# Changing a nanobody against a colicin E3/pyocin S6 family cytotoxin

The surface this nanobody covers is made of a helix, the faces of neighboring strands and several loops, with hydrophobic side chains lying among charged ones. It belongs to a colicin E3/pyocin S6 family cytotoxin from Bacillota, possibly one domain of a larger protein. Every structure and every change in binding described here is computed, not measured.

Target sequence: MRIFNVQKQESVVWKSFDSVRGTDRKSAGFGRDKRYYEWDHTHNDIEVYDNKGRHLGSMNPETGEMYKSKVEGRKIDI

Starting binder: EVQLVESGGGVVQPGGSLRLSCVASRISYKIFAAAWYRQTPGNQRDWLATIVSDGKTAYADSVKGRFTVSRDNAKNTVYLQMNSLRPEDTALYYCRDITGLYWGQGTLVTVSS

Co-folded model of the target and the binder:
Amino acid sequence: MRIFNVQKQESVVWKSFDSVRGTDRKSAGFGRDKRYYEWDHTHNDIEVYDNKGRHLGSMNPETGEMYKSKVEGRKIDI
Amino acid sequence: EVQLVESGGGVVQPGGSLRLSCVASRISYKIFAAAWYRQTPGNQRDWLATIVSDGKTAYADSVKGRFTVSRDNAKNTVYLQMNSLRPEDTALYYCRDITGLYWGQGTLVTVSS
Repeated sequence: MRIFNVQKQESVVWKSFDSVRGTDRKSAGFGRDKRYYEWDHTHNDIEVYDNKGRHLGSMNPETGEMYKSKVEGRKIDI
Repeated sequence: EVQLVESGGGVVQPGGSLRLSCVASRISYKIFAAAWYRQTPGNQRDWLATIVSDGKTAYADSVKGRFTVSRDNAKNTVYLQMNSLRPEDTALYYCRDITGLYWGQGTLVTVSS
């Protein structure tokens, strides 16, 4: 179920992040401040993860606002 | 983890202008992308504007045409130019890097005659 109508290719926020080669994932920042971002096609938003891949919440792709809290225990492989 | 620090608030008459500034709490931190918000007592923070690393911007409908977000990368500073201010713009104003997790103390803008 979509929450936002902006398409991935139209999101200036999404387009501002750095591509992670060989994946659909993006990143920004360095070291302990590094974050990872994945587009969520179900909600049409951006999932945000910390430098160790732990979920931090979801981001509005139009504004960059964190609008949804983390899902406890959700991780990605870095 | 770094927070951004807001300044430039004050008291201004309706129709007036103010420019707010937003800098990093650590001088070595390069601002990636910043967003401005405001909050009145008893309400949630309202998003106002975002500026991303390449200079592209987005605005809430309530401030389009009156507010302009900009950045000076050489000074590592983000600005919010507020024109045609109204009493309803009275609020505590915040900036935050969209990659950050923490809020600063904000800067108070009071618009009154």

Residues are numbered sequentially along each chain, not by an antibody scheme. At the start, the binder's CDR2 loop meets the target's helix at Val12 and Ser16, CDR1 and CDR3 reach the target's Phe17, and the framework rests on the target's Thr63 and Glu65. Each variant is made from and compared with the incumbent, the best design so far.

## Tryptophan in place of Phe32, serine in place of Thr50, glycine in place of Ala58

The binder's Phe32, in CDR1, lies against the target's Ser16, Phe17 and Ala28. In CDR2, Thr50 hydrogen-bonds to the backbone of the target's Thr63, and Ala58 grazes its Glu62. If we introduce these three changes, should we expect the binder to improve?

No, expect a decline. The variant has no reliably modelled position on the target. A larger ring might crowd the interface while two smaller residues loosen CDR2, but the effects cannot be separated.

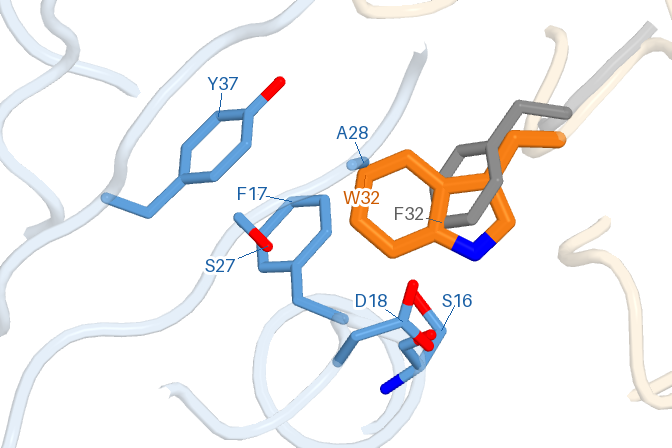
Tryptophan (orange) in place of Phe32 (gray), laid onto the earlier design's pose, near the target's Ser16, Phe17 and Ala28 (blue). In every panel, a dashed line is a polar contact in that particular model; the text goes by what most predictions agree on, which may be fewer bonds.

## Leucine in place of Thr99

The binder's Thr99, in CDR3, only brushes the target's Ala28, Arg35 and Tyr37. Is the leucine variant predicted to bind more tightly than the incumbent?

Yes, and it becomes the incumbent. Leu99 packs against Ala28 and Arg35 and forms a backbone hydrogen bond with Arg35. Elsewhere, the binder's Val2 reaches the target's Asp33, while Phe32 leaves the target's Ser16. A larger hydrophobic side chain probably fills space that threonine leaves open on these strands.

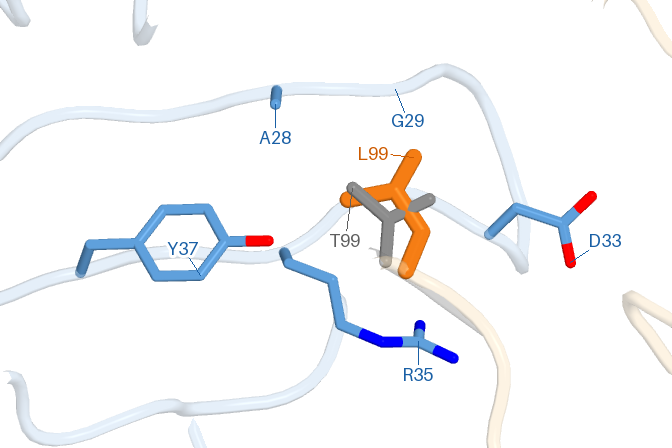
Leucine in place of Thr99, with the target's Ala28, Arg35 and Tyr37.

## Isoleucine in place of Val52

The binder's Val52, in CDR2, sits on the target's helix against Val12, Val13 and Ser16. Would you keep the isoleucine variant or drop it?

Drop it; predicted binding suffers badly, and no dependable binding mode emerges. Isoleucine adds just one carbon, which suggests that valine already fits the helix snugly.

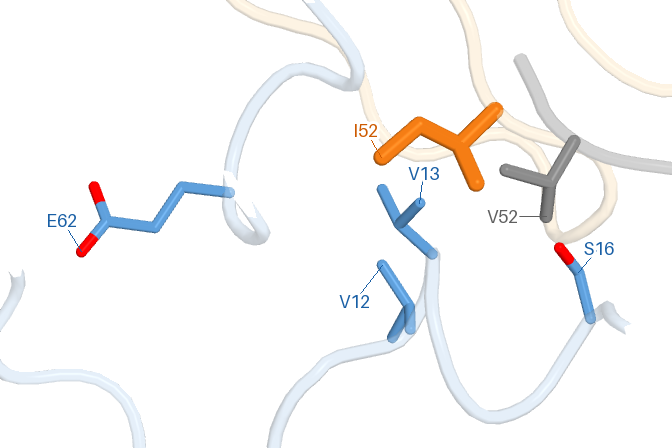
Isoleucine in place of Val52, with the target's Val12, Val13 and Ser16.

## Leucine in place of Phe32

The binder's Phe32 now touches the target's Phe17 and Ala28. What happens to predicted affinity when leucine is introduced here?

It falls sharply, and the incumbent stays. The variant cannot be placed on the target with confidence, so no contacts explain the loss. Evidently, being hydrophobic is not enough at this CDR1 position.

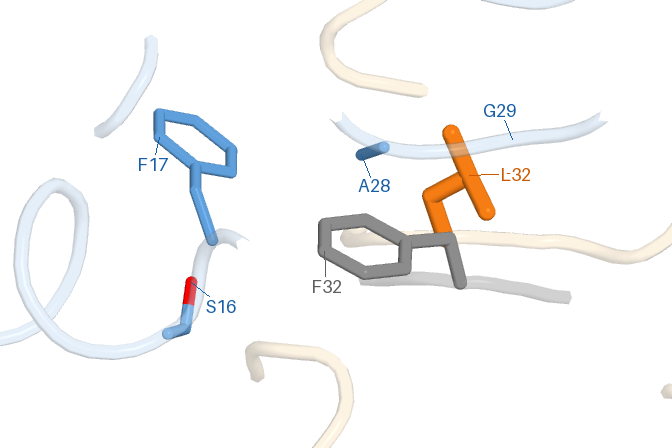
Leucine in place of Phe32, with the target's Phe17 and Ala28.

## Isoleucine in place of Val52, glutamate in place of Lys56, arginine in place of Leu99

In CDR2, the binder's Val52 covers the target's Val12, Val13 and Ser16, and Lys56 leans on Val12. Leu99 holds the target's Ala28 and Arg35. Tighter or looser binding after these changes?

Looser, by prediction, so none is kept. Glu56 gains a salt bridge with the target's Lys15, but Ile52 loses Val13 and Arg99 loses Arg35. The binder's Arg26 also gives up its salt bridge with the target's Asp33. The new charge pair apparently cannot repay these losses, though no single change can be blamed.

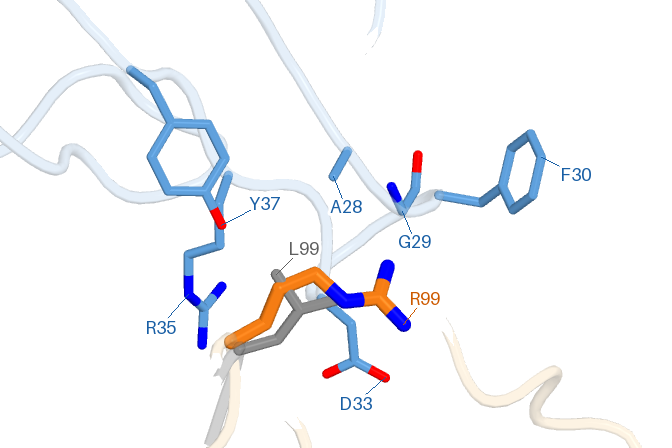
Arginine in place of Leu99, with the target's Ala28, Asp33 and Arg35.

## Glutamate in place of Lys56

The binder's Lys56 rests against the target's Val12. If we introduce glutamate alone, should we expect the binder to improve?

No, expect no meaningful change; the incumbent stands. Glu56 still touches Val12, without a salt bridge to the target's Lys15. The contact probably uses the carbon stem that both side chains share, so the charge matters little.

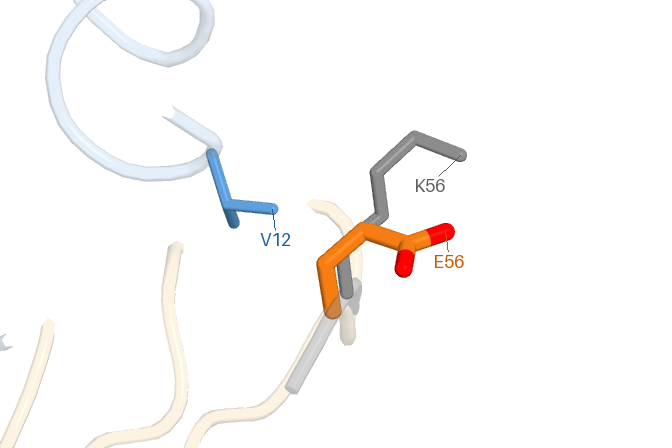
Glutamate in place of Lys56, with the target's Val12.

## Asparagine in place of Asp54

The binder's Asp54, in CDR2, makes no lasting contact with the target. Is the asparagine variant predicted to bind more tightly than the incumbent?

No, modelled binding is essentially unchanged, and Asp54 stays. Asn54 makes no lasting contact either, so removing the charge probably costs and gains little.

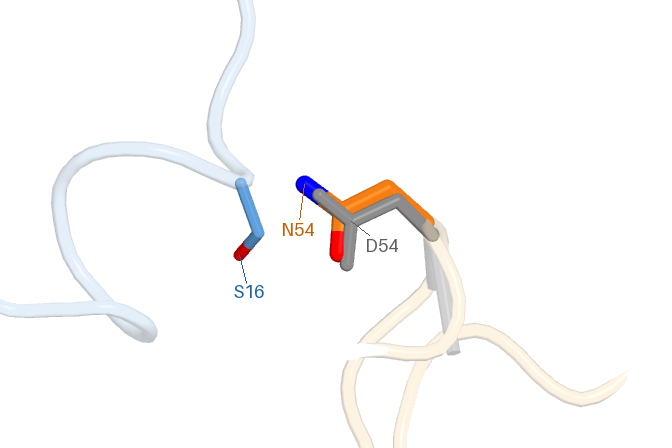
Asparagine in place of Asp54, with the target's Ser16.

## Isoleucine in place of Val52, arginine in place of Leu99, aspartate in place of Leu101

The binder's Val52 packs against the target's helix and Leu99 against its Ala28 and Arg35, while Leu101, also in CDR3, just reaches Arg35. Would you keep this variant or drop it?

Drop it; predicted binding is far weaker, with no trustworthy arrangement of the complex. Isoleucine at 52 is damaging even alone, so this says little about the two new charges.

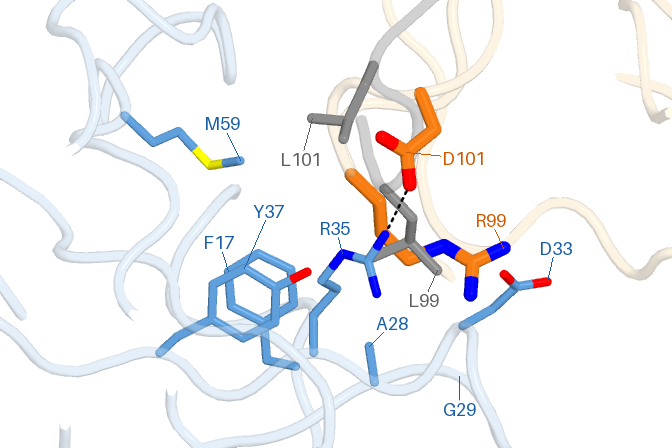
Arginine in place of Leu99 and aspartate in place of Leu101, with the target's Phe17, Ala28 and Arg35.

## Threonine in place of Arg26, lysine in place of Ser53, isoleucine in place of Leu99

The binder's Arg26, in CDR1, forms a salt bridge with the target's Asp33. Ser53, in CDR2, skims the target's Ser16, and Leu99 holds its Ala28 and Arg35. What happens to predicted affinity with these changes?

It rises greatly, and all three pass into the new incumbent. Neither Thr26 nor Lys53 makes a steady contact here. Ile99 packs against the target's Phe17 and Ala28 and keeps the backbone bond to Arg35.

The rest of CDR3 engages differently. Gly100 adds a backbone hydrogen bond with the target's Arg35, Leu101 meets its Met66, and Tyr102 hydrogen-bonds to its Asp33. Meanwhile, the binder's Ile98 leaves the target's Phe17 and Gly64, and Val2 leaves Asp33. A better-seated CDR3 plausibly explains the gain, but the credit belongs to the changes as a group.

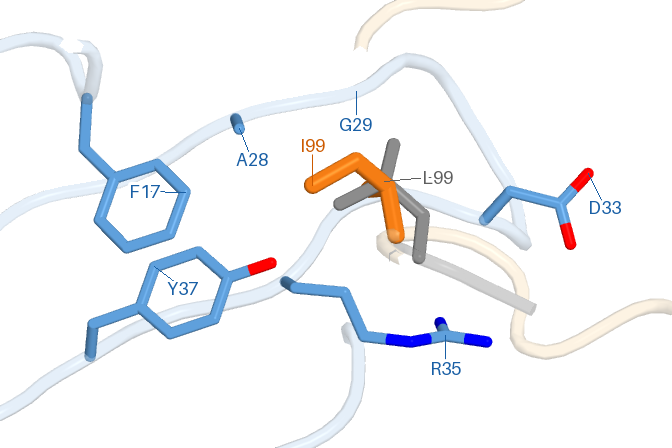
Isoleucine in place of Leu99, with the target's Phe17, Ala28 and Arg35.

## Isoleucine in place of Val52, alongside Lys53

In the new incumbent, the binder's Val52 still touches the target's Val12, Val13 and Ser16. Tighter or looser binding with isoleucine?

Much looser, the prediction says, and valine stays. No convincing complex forms, so the stronger CDR3 contacts do not seem to offset extra bulk against the helix.

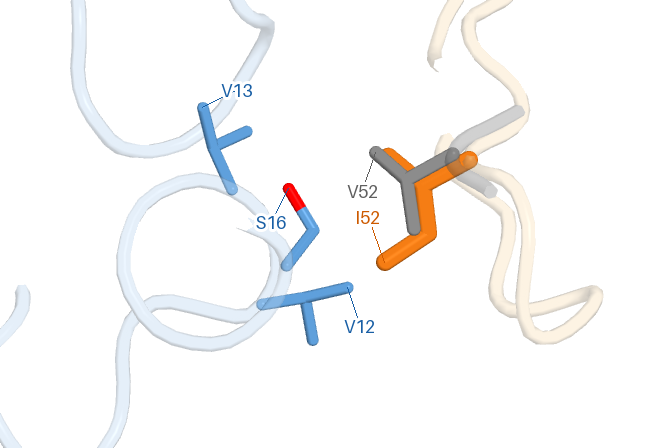
Isoleucine in place of Val52, with the target's Val12, Val13 and Ser16.

## Glutamine in place of Tyr102

The binder's Tyr102, in CDR3, both packs against and hydrogen-bonds to the target's Asp33. If we introduce glutamine, should we expect the binder to improve?

No, expect a steep decline; tyrosine stays. Gln102 finds no steady partner, the binder's Tyr29 loses Asp33 too, and Ile99 loses the target's Ala28 and Arg35. Ile98 returns to its earlier contacts. Glutamine can hydrogen-bond, but it probably lacks the reach and flat surface that hold this loop in place.

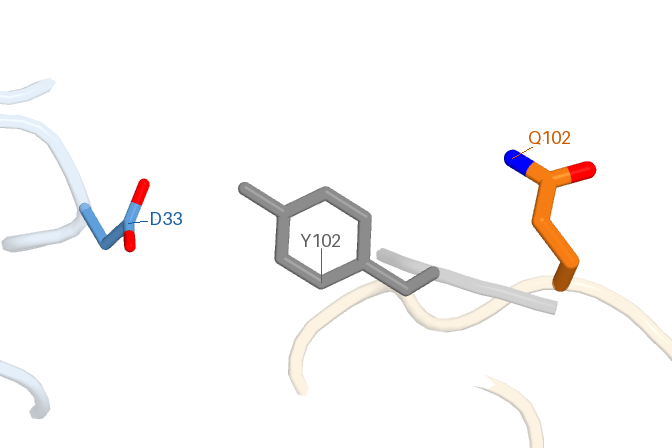
Glutamine in place of Tyr102, with the target's Asp33.

## Serine in place of Gly100

The binder's Gly100 makes a backbone hydrogen bond with the target's Arg35. Is the serine variant predicted to bind more tightly than the incumbent?

No; expected binding is weaker, and glycine stays. The bond disappears, and the binder's Tyr29, Thr50 and Ile99 lose packing against the target's Asp33, Thr63 and Ala28, respectively. Glycine likely permits a backbone shape or close approach that a side chain hinders.

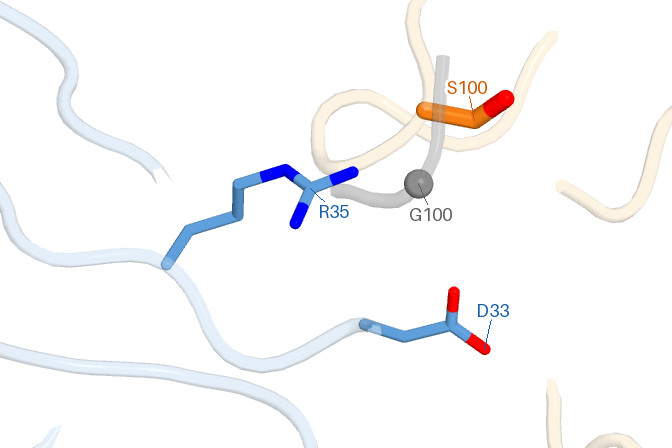
Serine in place of Gly100, with the target's Asp33 and Arg35.

## Valine in place of Phe32

By now the binder's Phe32 packs only against the target's Ala28. Would you keep the valine variant or drop it?

Keep it; predicted binding improves, making this the incumbent. Val32 has no steady target contact, so the contacts do not explain the gain. The ring may be dispensable once CDR3 is reseated. Leucine fares badly here in an earlier design, however, so shape or surroundings probably matter beyond size.

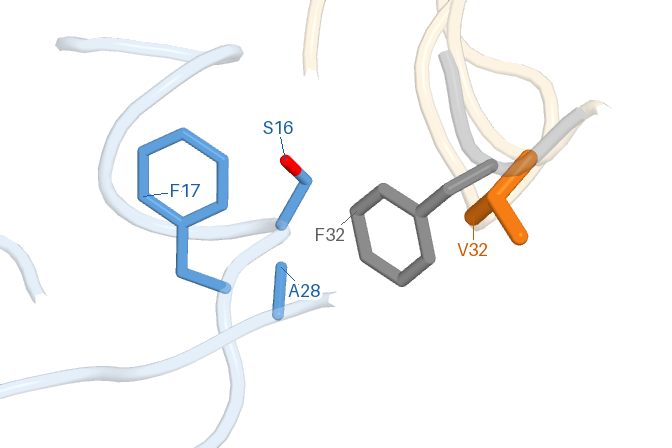
Valine in place of Phe32, with the target's Ser16, Phe17 and Ala28.

## Isoleucine in place of Val52, arginine in place of Ile99, aspartate in place of Leu101

The binder's Val52 sits on the target's helix, Ile99 holds its Ala28 and Arg35, and Leu101 covers its Met66. What happens to predicted affinity with these changes?

It falls a long way, and the variant is dropped. The binder shifts, with Ile52 trading the target's Val13 for Lys15. Arg99 gains a salt bridge with the target's Asp18 and a backbone bond with its Tyr37, but Asp101 holds nothing. Both backbone bonds to the target's Arg35 vanish, as does a salt bridge that the incumbent's Lys53 makes with Asp18. The new polar contacts seem a poor trade for the old fit.

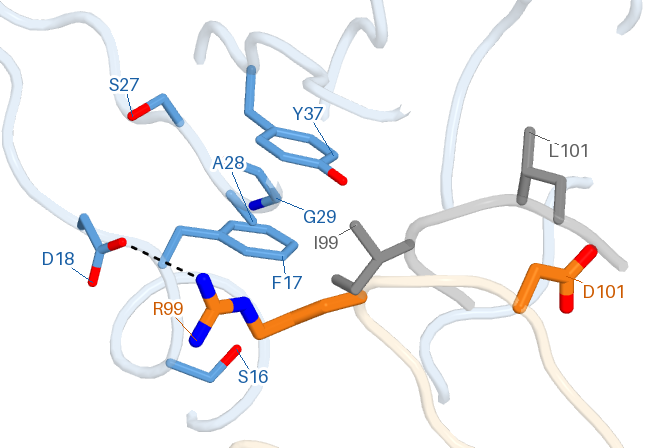
Arginine in place of Ile99 and aspartate in place of Leu101, with the target's Phe17, Asp18, Ala28 and Tyr37.

## Arginine in place of Ile99

The binder's Ile99 packs against the target's Ala28 and bonds through the backbone with its Arg35. Tighter or looser binding with arginine alone?

Far looser in the model, so isoleucine stays. Arg99 still touches Ala28, but both backbone bonds to Arg35 go, and the binder's Leu101 and Tyr29 release the target's Met66 and Asp33. A long, positive side chain probably suits this partly hydrophobic spot beside Arg35 poorly, unseating its neighbors too.

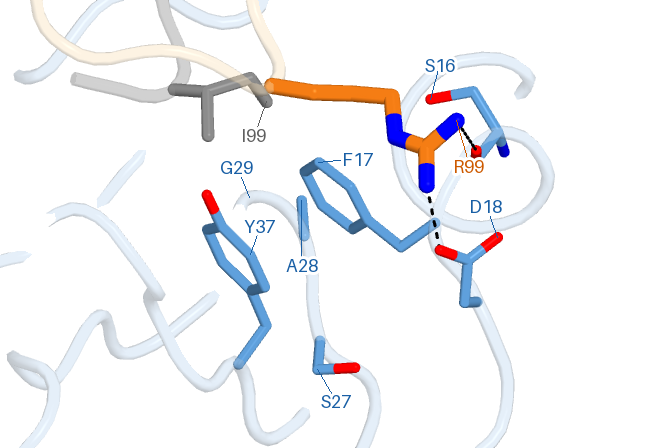
Arginine in place of Ile99, with the target's Phe17, Asp18 and Ala28.

## Isoleucine in place of Val52, alongside Val32

The binder's Val52 keeps its contacts with the target's Val12, Val13 and Ser16. If we introduce isoleucine into this incumbent, should we expect an improvement?

No, expect a large decline, again without a credible placement on the target. The same result in different designs points to a local problem of fit, and valine stays.

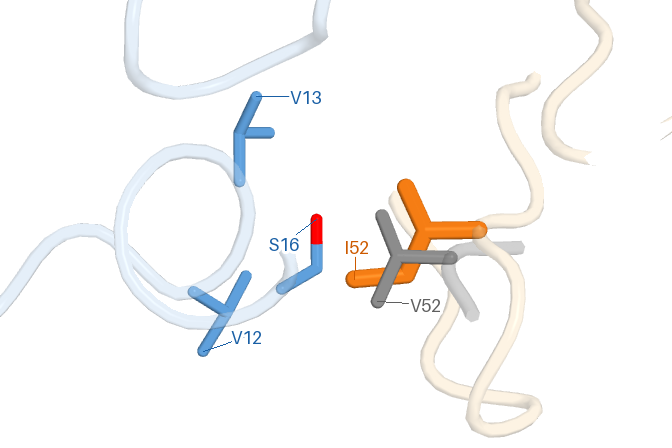
Isoleucine in place of Val52, with the target's Val12, Val13 and Ser16.

## What does this target want from a binder?

The best design carries threonine in place of Arg26, valine in place of Phe32, lysine in place of Ser53 and isoleucine in place of Thr99. It is predicted to bind far better than the start, through a confidently modelled interface.

Final binder: EVQLVESGGGVVQPGGSLRLSCVASTISYKIVAAAWYRQTPGNQRDWLATIVKDGKTAYADSVKGRFTVSRDNAKNTVYLQMNSLRPEDTALYYCRDIIGLYWGQGTLVTVSS

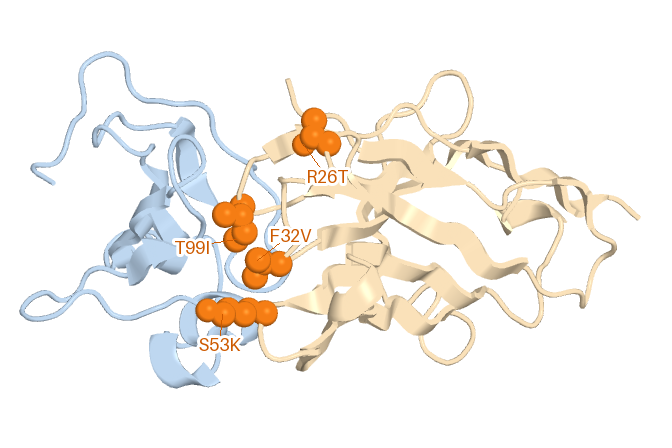
The final complex, with the target pale blue, the binder pale orange and side chains that differ from the start as orange spheres.

The predictions favor a closely seated CDR3. That means a branched hydrophobic residue at 99 against the target's Ala28, glycine at 100 for backbone bonding with its Arg35, and tyrosine at 102 on its Asp33. Leu101 covers the target's Met66, though it is never changed alone. In CDR1, Tyr29 also meets Asp33, and valine is preferred to phenylalanine at 32 in this setting.

On the target's helix, the predictions favor valine at binder position 52, while 54 and 56 tolerate the charge changes tried. Lys53 pairs with the target's Asp18, with an unknown individual benefit. The binder's Tyr37, Trp47 and Thr50 hold the target's loop at Thr63 and Glu65.

They argue against isoleucine at 52, arginine at 99, serine at 100, glutamine at 102 and, in the one design tested, leucine at 32. Above all, they favor preserving close packing and the backbone bonds to the target's Arg35 over adding salt bridges at their expense.